# Reading a minibinder's interface with an archease protein

The starting design is a helical minibinder of 89 residues, set against an archease domain-containing protein from Archaea. All structures and binding outcomes here are computed predictions, and none has been measured in the lab.

Target sequence: MERYEVLEHTADLLIRGKGSTLEECYGNLAYGMFDQTVDLSSVRPLERRHVEVEGEDAEDALYSFLSELLFIENYEDLILCQFSVSIDGNRIVCDCAGERLDRSRMHIRGEIKAVTFHMMDINAAVPQVTVLFDV

Starting design: MSLIEKVEHIKEDREYWKLGHETARVLRKLAHKLRRMAARGAPEEEYRAKLAEFRKYAKLLERFRDLKVYEKFHGIAERSLEELERVLQ

Predicted complex (target, then binder):
Amino acid sequence: MERYEVLEHTADLLIRGKGSTLEECYGNLAYGMFDQTVDLSSVRPLERRHVEVEGEDAEDALYSFLSELLFIENYEDLILCQFSVSIDGNRIVCDCAGERLDRSRMHIRGEIKAVTFHMMDINAAVPQVTVLFDV
Amino acid sequence: MSLIEKVEHIKEDREYWKLGHETARVLRKLAHKLRRMAARGAPEEEYRAKLAEFRKYAKLLERFRDLKVYEKFHGIAERSLEELERVLQ
């Protein structure tokens, strides 16, 4: 099973994270988010980061989680490629790893401006999770 | 990296970048909450109080408009405020 799929959308980037658990879906969604900015096949898990967020509800927590990962990329130029996610209610913890951007070796695909709440779908029963990114 | 490349990639104000990003994040969360309040028919006074909070952060975002990063965040405040104000009409 693939980690994620890019769904058809006219203007922005719609990604669905897949997996056997919702936690895997969140990690694979994060993977897809970064894979659409840089080809992650050339990114190594050299530096680790610990992310912890809490939201008012599941959507708020997911938004905060993905937004924090994007902030790390923008602030540190760190391309994340591994994600180990734990979900406890509206609290999300992620141990992640990646590598500082190296333009001589990595293939840049695009840029994500923001995570959005639009079309956000958290389906614990399947499981799967879908988020629209502003590009 | 050469000196020329370092100069070309200098971020002029890393703290302003961080604060602008955080302000935009708060605005997106407030807009989301206001939309949910409108959908569930929250009392008008409760909605007005939350909208005032949104306006405060929208005004705070204006402090970053001299930064090249502002273009990433500007549309959130302008479009969202117009939509959210219409709920009261």
């Amino acid at each position: 099973m693939e980690r994620y799929e890019v769904l058809e959308h006219t203007a922005d980037l719609l990604i669905r994270g897949k997996g056997s658990t919702l936690e895997e879906c969140y990690g694979n969604l994060a993977y897809g988010m970064f894979d659409q900015t840089v080809d992650l096949s050339s990114v190594r898990p050299l530096e680790r980061r610990h992310v912890e967020v809490e939201g008012e509800d599941a959507e708020d927590a997911l938004y905060s989680f993905l937004s924090e990962l994007l902030f790390i990329e923008n602030y540190e130029d760190l391309i994340l490629c591994q994600f180990s996610v734990s979900i406890d209610g509206n609290r999300i913890v992620c141990d992640c790893a990646g590598e500082r951007l190296d333009r001589s070796r990595m293939h840049i695909r695009g840029e994500i401006k923001a995570v959005t709440f639009h079309m956000m779908d958290i389906n614990a029963a399947v499981p799967q999770v879908t988020v629209l990114f502003d590009v | 990296m050469s000196l020329i490349e370092k100069v070309e990639h200098i971020k002029e104000d890393r703290e302003y970048w961080k604060l602008g990003h955080e302000t935009a994040r708060v605005l997106r969360k407030l807009a989301h909450k206001l939309r949910r309040m409108a959908a569930r028919g929250a009392p008008e006074e409760e909605y007005r109080a939350k909208l005032a909070e949104f306006r405060k952060y929208a005004k705070l975002l204006e402090r970053f408009r001299d930064l090249k990063v502002y273009e990433k965040f500007h549309g959130i405040a302008e479009r969202s405020l117009e939509e959210l104000e219409r709920v009261l009409q």

The binder's first helix makes most of the contact. At one end, its Arg14, Trp17, Lys18 and His21 cover a largely aromatic patch formed by the target's Phe71, Asn74 and Tyr75. In the middle, its Arg25, Arg28 and Lys29 gather around target Tyr63 and pair with nearby acids. Farther along, its His32, Lys33 and Arg36 meet target Glu59, Glu56 and Asp57. The third helix adds a salt bridge from binder Lys72 to target Glu111.

Each round alters the current lead, the best design so far, and is judged against it.

## The first helix, from the aromatic patch to target Asp60

Round 1 makes the change K18R, where the binder's lysine rests against target Phe71. The variant shows improved predicted binding and becomes the current lead. Arg18 keeps the ring contact and adds a salt bridge to target Glu68, while binder Lys29 picks up target Phe117. Arginine's longer reach and broad charged tip probably let it serve both ring and acid.

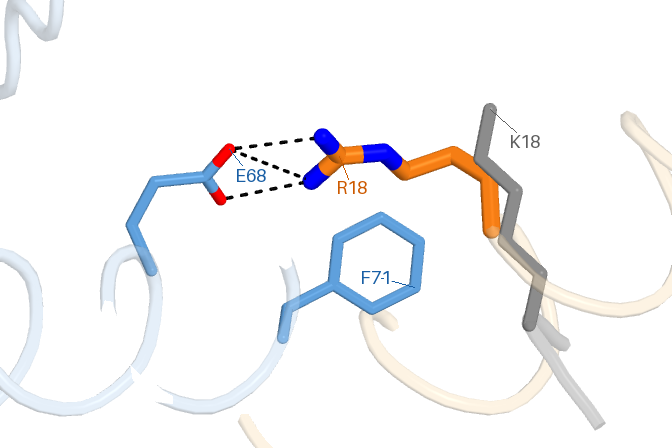
K18R beside target Glu68 and Phe71, with the old side chain in gray, the new one in orange and target residues in blue. Each close-up shows one of several predicted models, with close polar atoms joined by dashes; the text follows the consensus of the predictions, so the two can differ.

Round 2 tries R18I, replacing the arginine that spans target Glu68 and Phe71. Predicted binding gets worse, so Arg18 stays. The binder cannot be placed reliably, but a short, branched hydrocarbon would have no way to keep the salt bridge.

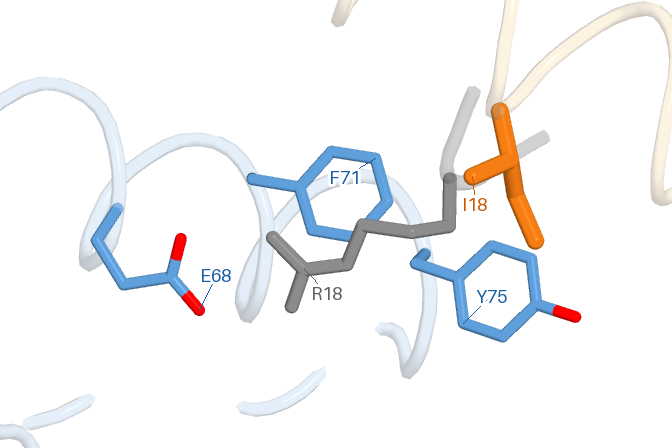
R18I with target Glu68, Phe71 and Tyr75.

In round 3, K29E reverses a charge. Binder Lys29 forms a salt bridge with target Asp60, hydrogen bonds to Ser64 and lies against Tyr63 and Phe117. Relative to the current lead, the result is a far poorer binder in the prediction, and it is dropped. No trustworthy arrangement emerges, though repulsion from target Asp60 is a plausible cause.

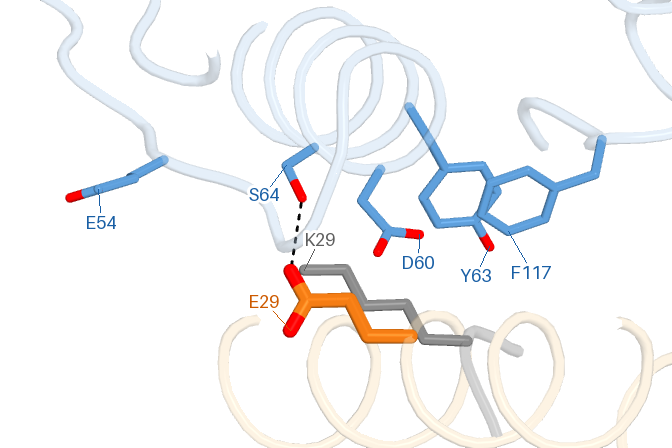
K29E among target Asp60, Tyr63, Ser64 and Phe117.

## Rings on the first and third helices

Round 4 brings F73V to the third helix, where the binder's phenylalanine touches target Ala114. The change seems to do essentially nothing to predicted binding and is not kept. Valine has no consistent contact with the target, which suggests that the ring contributes little.

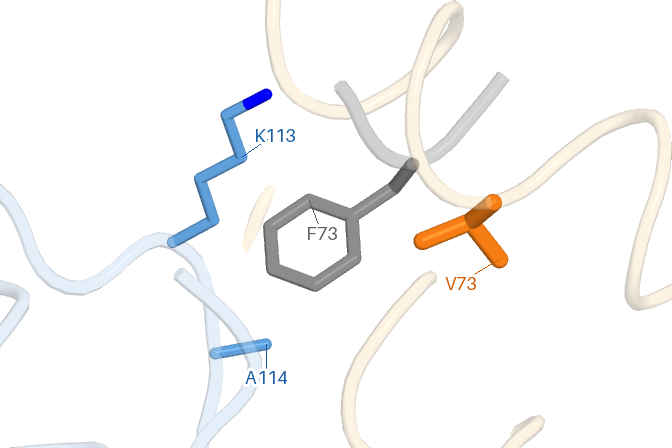
F73V near target Lys113 and Ala114.

Round 5 tests H32D. The binder's histidine hydrogen bonds to target Glu59 and leans on Phe117. This variant shows greatly reduced predicted binding and is set aside. Its placement is too uncertain to read, but aspartate would remove the ring and bring negative charge to an already acidic surface.

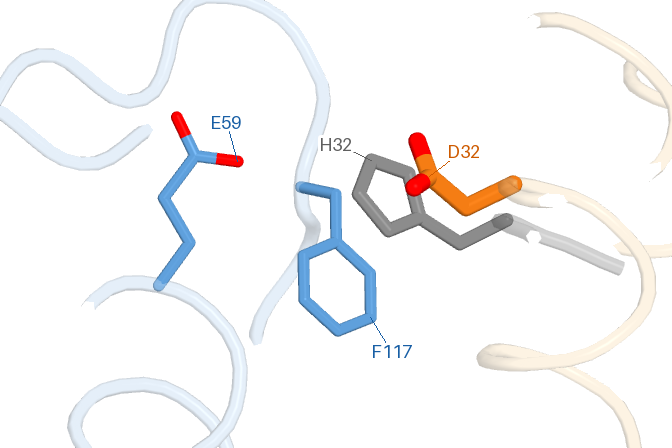
H32D with target Glu59 and Phe117.

Round 6, H21R, replaces another binder histidine, this one lying against target Phe71. Modelled binding gets much worse, and His21 stays. There is no dependable structure to explain why, although a long, charged side chain may fit badly where a compact ring sits.

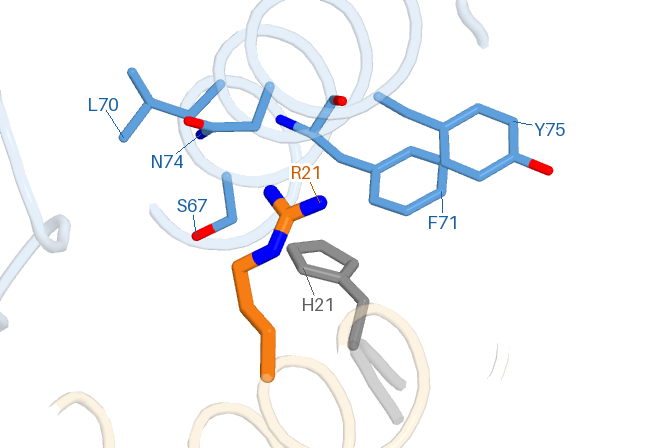
H21R near target Ser67, Leu70, Phe71 and Asn74.

Round 7 puts a large ring in place of the arginine that contacts target Glu68 and Phe71. Compared with the current lead, R18W makes a poorer predicted binder and is discarded. Tryptophan keeps the Phe71 contact but loses the salt bridge, a likely cost. Elsewhere, binder Trp17 gains target Phe71 and binder Lys72 pairs with target Asp134, while binder Lys68 comes close to the like charge of target Lys113.

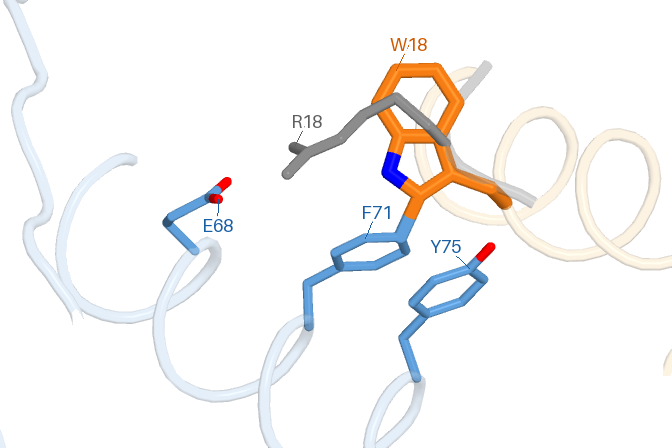
R18W with target Glu68, Phe71 and Tyr75.

## Target Lys113 and the helix bearing Tyr63 and Phe71

Round 8 is K72N. In the current lead, binder Lys72 lies against target Lys113, without the salt bridge it has in the starting design. The change is predicted to help and is carried forward. Asn72 still touches that lysine, and binder Arg28 gains contact with target Phe117. A neutral, polar side chain is probably an easier neighbour for a positive charge than another lysine is.

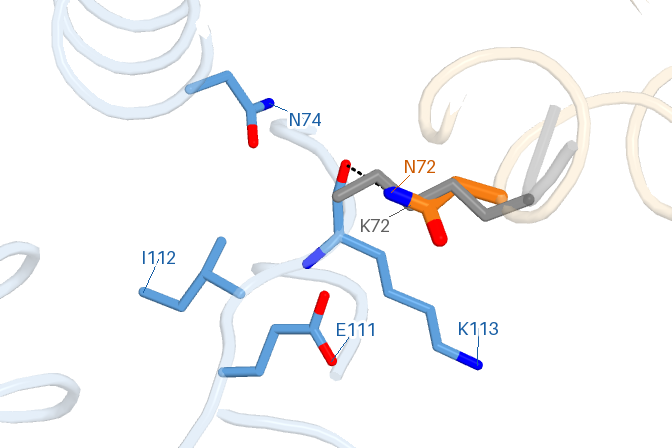
K72N beside target Glu111, Ile112 and Lys113.

Round 9 tries W17R, where the binder's tryptophan now spreads across target Phe71, Asn74 and Tyr75. The variant shows reduced computed binding, so Trp17 remains. Arginine holds on to Tyr75 alone, suggesting that the broad indole ring is better shaped to cover this patch.

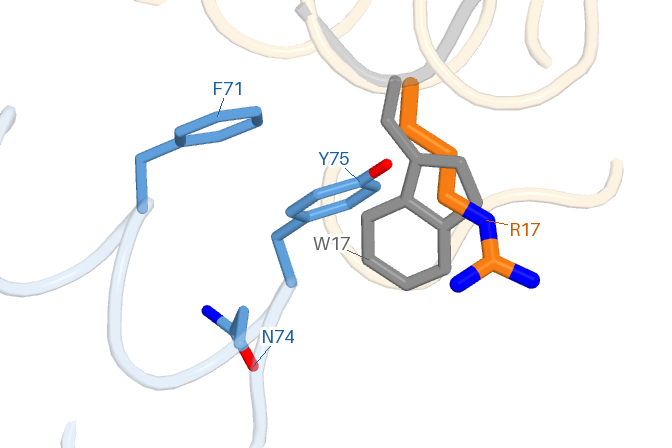
W17R against target Phe71, Asn74 and Tyr75.

In round 10, R25M replaces an arginine that lies along target Tyr63 and Ser67 and forms a salt bridge with Glu68. Predicted binding gets better, and Met25 joins the current lead. It keeps the packing and gives up the salt bridge. Since binder Arg18 already pairs with that acid, a flexible nonpolar chain beside the tyrosine may be worth more than another charge.

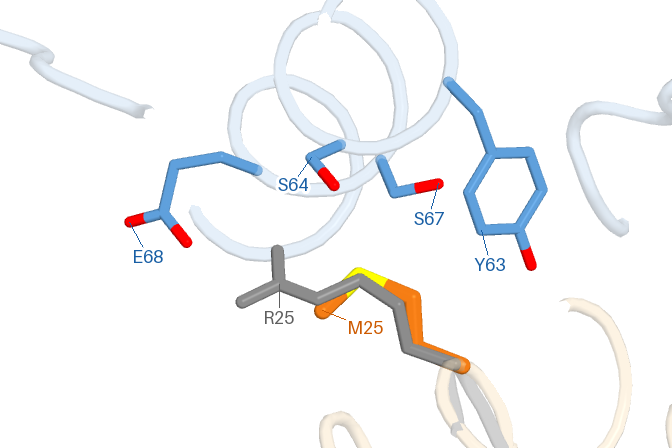
R25M with target Tyr63, Ser64, Ser67 and Glu68.

Round 11, K29N, revisits the binder lysine that engages target Asp60, Tyr63, Ser64 and Phe117. Next to the current lead, this is a far poorer predicted binder, and Lys29 stays. Asparagine manages a hydrogen bond to target Asp60 and contact with Phe117. Binder Arg28 loses target Phe117, and binder Lys68 loses its salt bridge to target Glu111. Taken with K29E, this suggests that the position needs both length and positive charge.

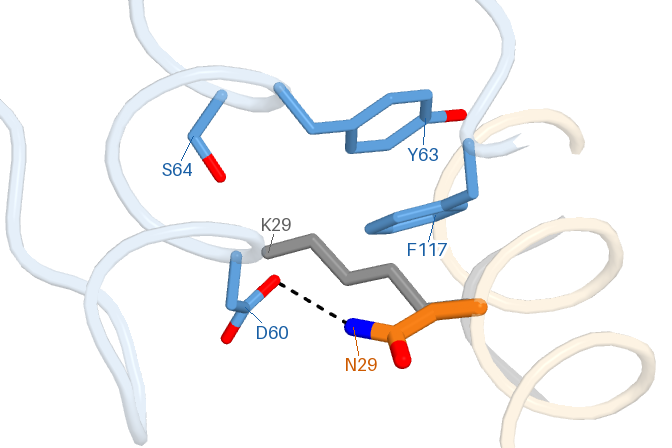
K29N among target Asp60, Tyr63, Ser64 and Phe117.

## The third helix along target Glu111 and Lys113

Round 12 makes the change N72L at the binder asparagine resting on target Lys113. It seems to hurt predicted binding and is not kept. Leucine touches the same residue, so the contacts alone do not explain the difference. A polar amide may simply suit these charged surroundings better.

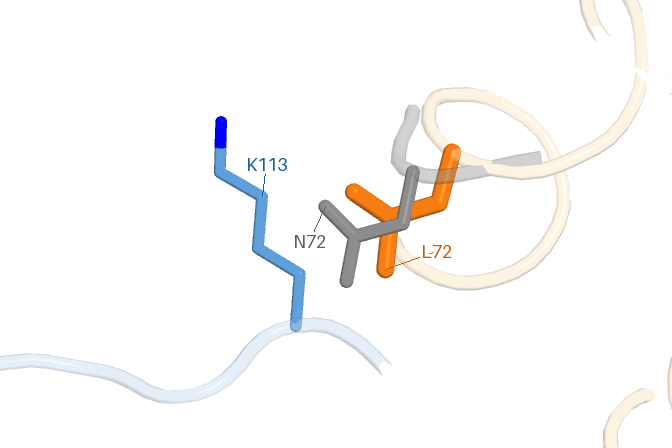
N72L beside target Lys113.

Round 13 tests K68D, at the binder lysine paired with target Glu111. The variant shows reduced modelled binding, and Lys68 stays. Aspartate finds no lasting partner, probably because it is short and shares the glutamate's charge. The first helix also shifts its contacts, with binder Arg14 losing its packing against target Tyr75 and binder Arg28 losing target Phe117.

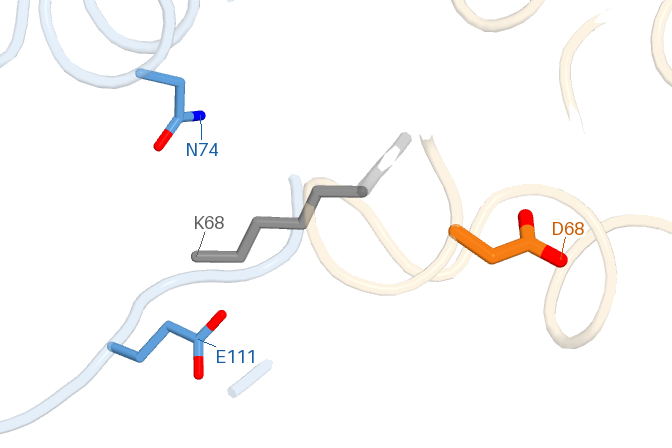
K68D near target Asn74 and Glu111.

## Around target Phe71, Phe117 and Asp134

Round 14 tries R18H, again at the arginine joining target Glu68 and Phe71. Predicted binding gets much worse, so the current lead stands. Histidine touches only Phe71, and binder Arg28 loses target Phe117. Arginine's ability to reach the acid likely sets it above every alternative tried, though the contacts do not say why histidine fares so poorly.

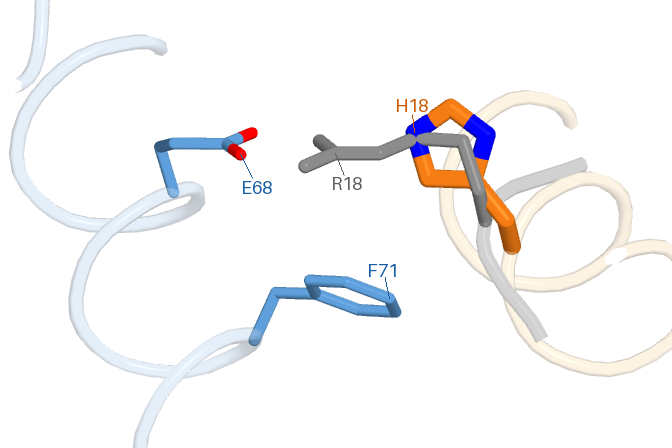
R18H with target Glu68 and Phe71.

Round 15 is H32M. In the current lead's model, binder His32 rests on target Phe117 without its earlier hydrogen bond to Glu59. The change makes a poorer predicted binder and is dropped. Methionine keeps the same contact, leaving the cause unclear, but it lacks histidine's flat ring and hydrogen bond donor.

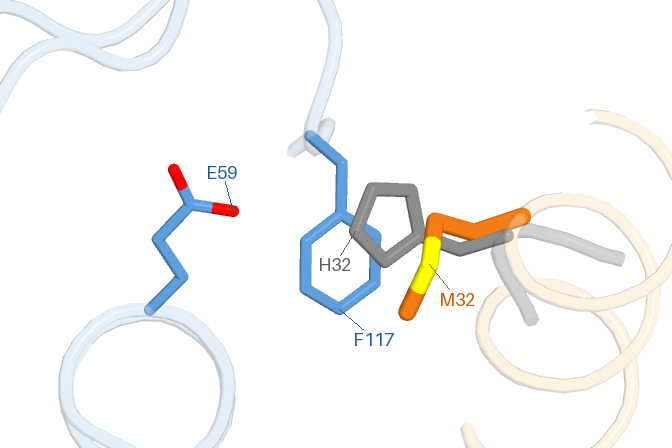
H32M with target Glu59 and Phe117.

Round 16, I76V, trims a third-helix isoleucine that only grazes target Asp134. The change seems to help predicted binding, and Val76 enters the current lead. Valine's contact is just as faint, so the interface offers no explanation. The smaller side chain might let the binder's helices settle differently.

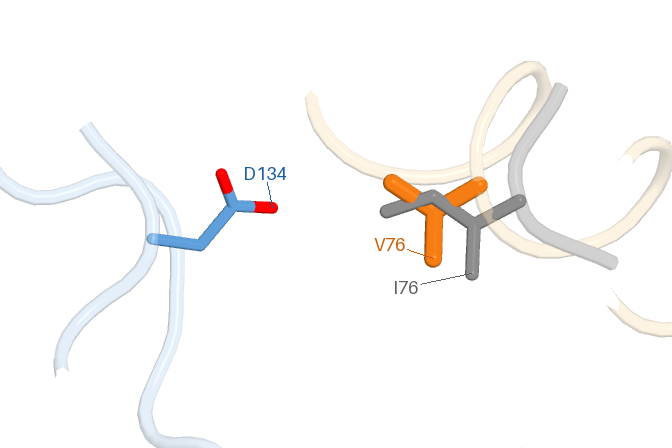
I76V near target Asp134.

## The two ends of the first helix

Round 17 tests K33D, where the binder's lysine forms a salt bridge with Glu56 in a target loop. The variant shows sharply reduced predicted binding and is discarded. Aspartate makes no stable contact and is probably repelled by this acidic loop.

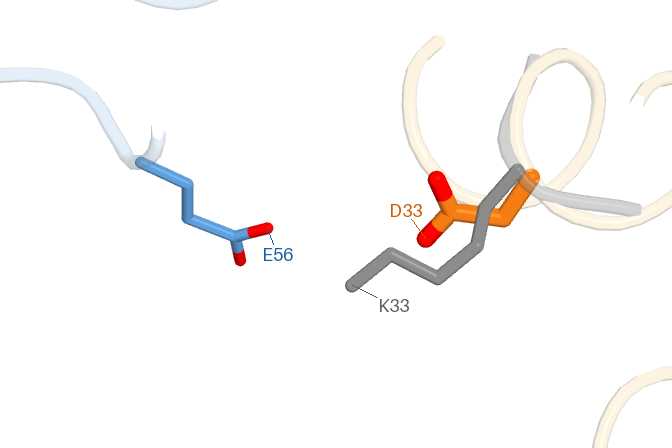
K33D near target Glu56.

Round 18 tries H32V, with binder His32 once more hydrogen bonded to target Glu59 as well as touching Phe117. Computed binding gets worse, and the histidine stays. Valine keeps only the ring contact, while binder Arg36 switches from target Asp57 to Glu59. All three replacements fit the idea that a polar ring suits this spot between an acid and an aromatic side chain.

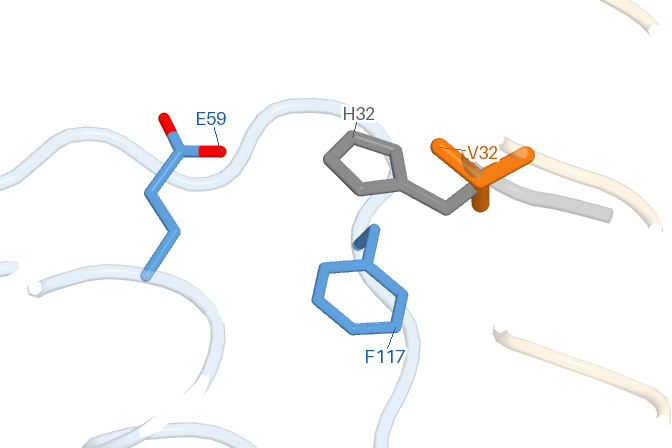
H32V with target Glu59 and Phe117.

Round 19 combines R14Y/R36K/F73H. Binder Arg14 lies against target Tyr75 and shares a backbone hydrogen bond with it, binder Arg36 pairs with target Asp57, and binder Phe73 now has no persistent contact. Relative to the current lead, the trio makes a better predicted binder, and all three changes are kept.

Tyr14 lies against target Phe71 and Tyr75, Lys36 retains the bridge to target Asp57, and His73 brushes target Tyr63, Lys113 and Ala114. Binder Asn72 gains a hydrogen bond to the backbone of target Lys113. Binder Arg28 loses one to the backbone of target Val115, along with its contacts to Thr116 and Phe117. Wider aromatic coverage could contribute, but no single change can be given the credit.

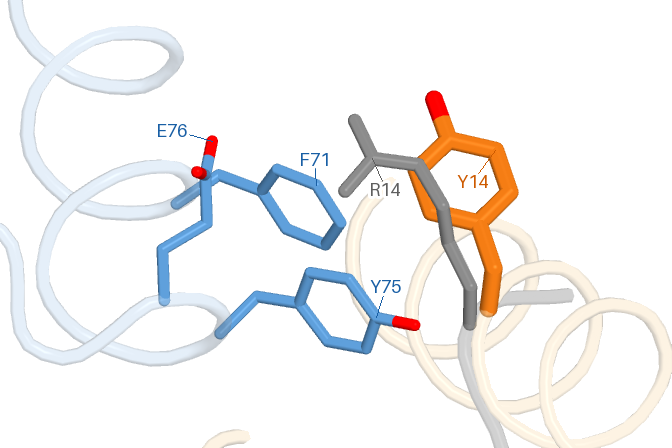
R14Y with target Phe71, Tyr75 and Glu76.

## The whole interface

The best design overall comes from round 19. It carries R14Y/K18R/R25M/R36K/K72N/F73H/I76V, has a confidently modelled interface and is predicted to bind far better than the start.

Final design: MSLIEKVEHIKEDYEYWRLGHETAMVLRKLAHKLRKMAARGAPEEEYRAKLAEFRKYAKLLERFRDLKVYENHHGVAERSLEELERVLQ

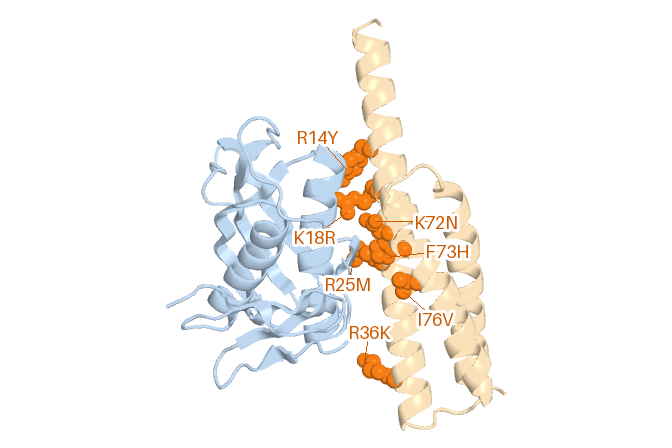
The final complex, with the target in pale blue, the binder in pale orange and side chains that differ from the start as orange spheres.

The predictions favor a binder whose first helix follows the target's changing chemistry. Over the patch around target Phe71 and Tyr75, they favor rings: binder Trp17 and His21, with Tyr14 supported only as part of a combination. Binder position 18 does best with arginine, which reaches both target Phe71 and Glu68, while position 25 does better with methionine against target Tyr63.

Toward the target's acidic end, the predictions favor long, positive side chains at binder positions 29 and 33, and histidine at 32. Binder Arg28 and Lys36 supply further salt bridges, though their charge is never put to the test. On the third helix, the preferences are lysine at 68 for target Glu111, a neutral amide at 72 beside target Lys113 and, for unclear reasons, valine at 76.

The changes to avoid are acids at binder positions 29, 32, 33 and 68, arginine in place of the rings at 17 and 21, and nonpolar substitutes at 32 and 72. At 18 and 29, keeping a ring contact while giving up the salt bridge is also predicted to weaken binding.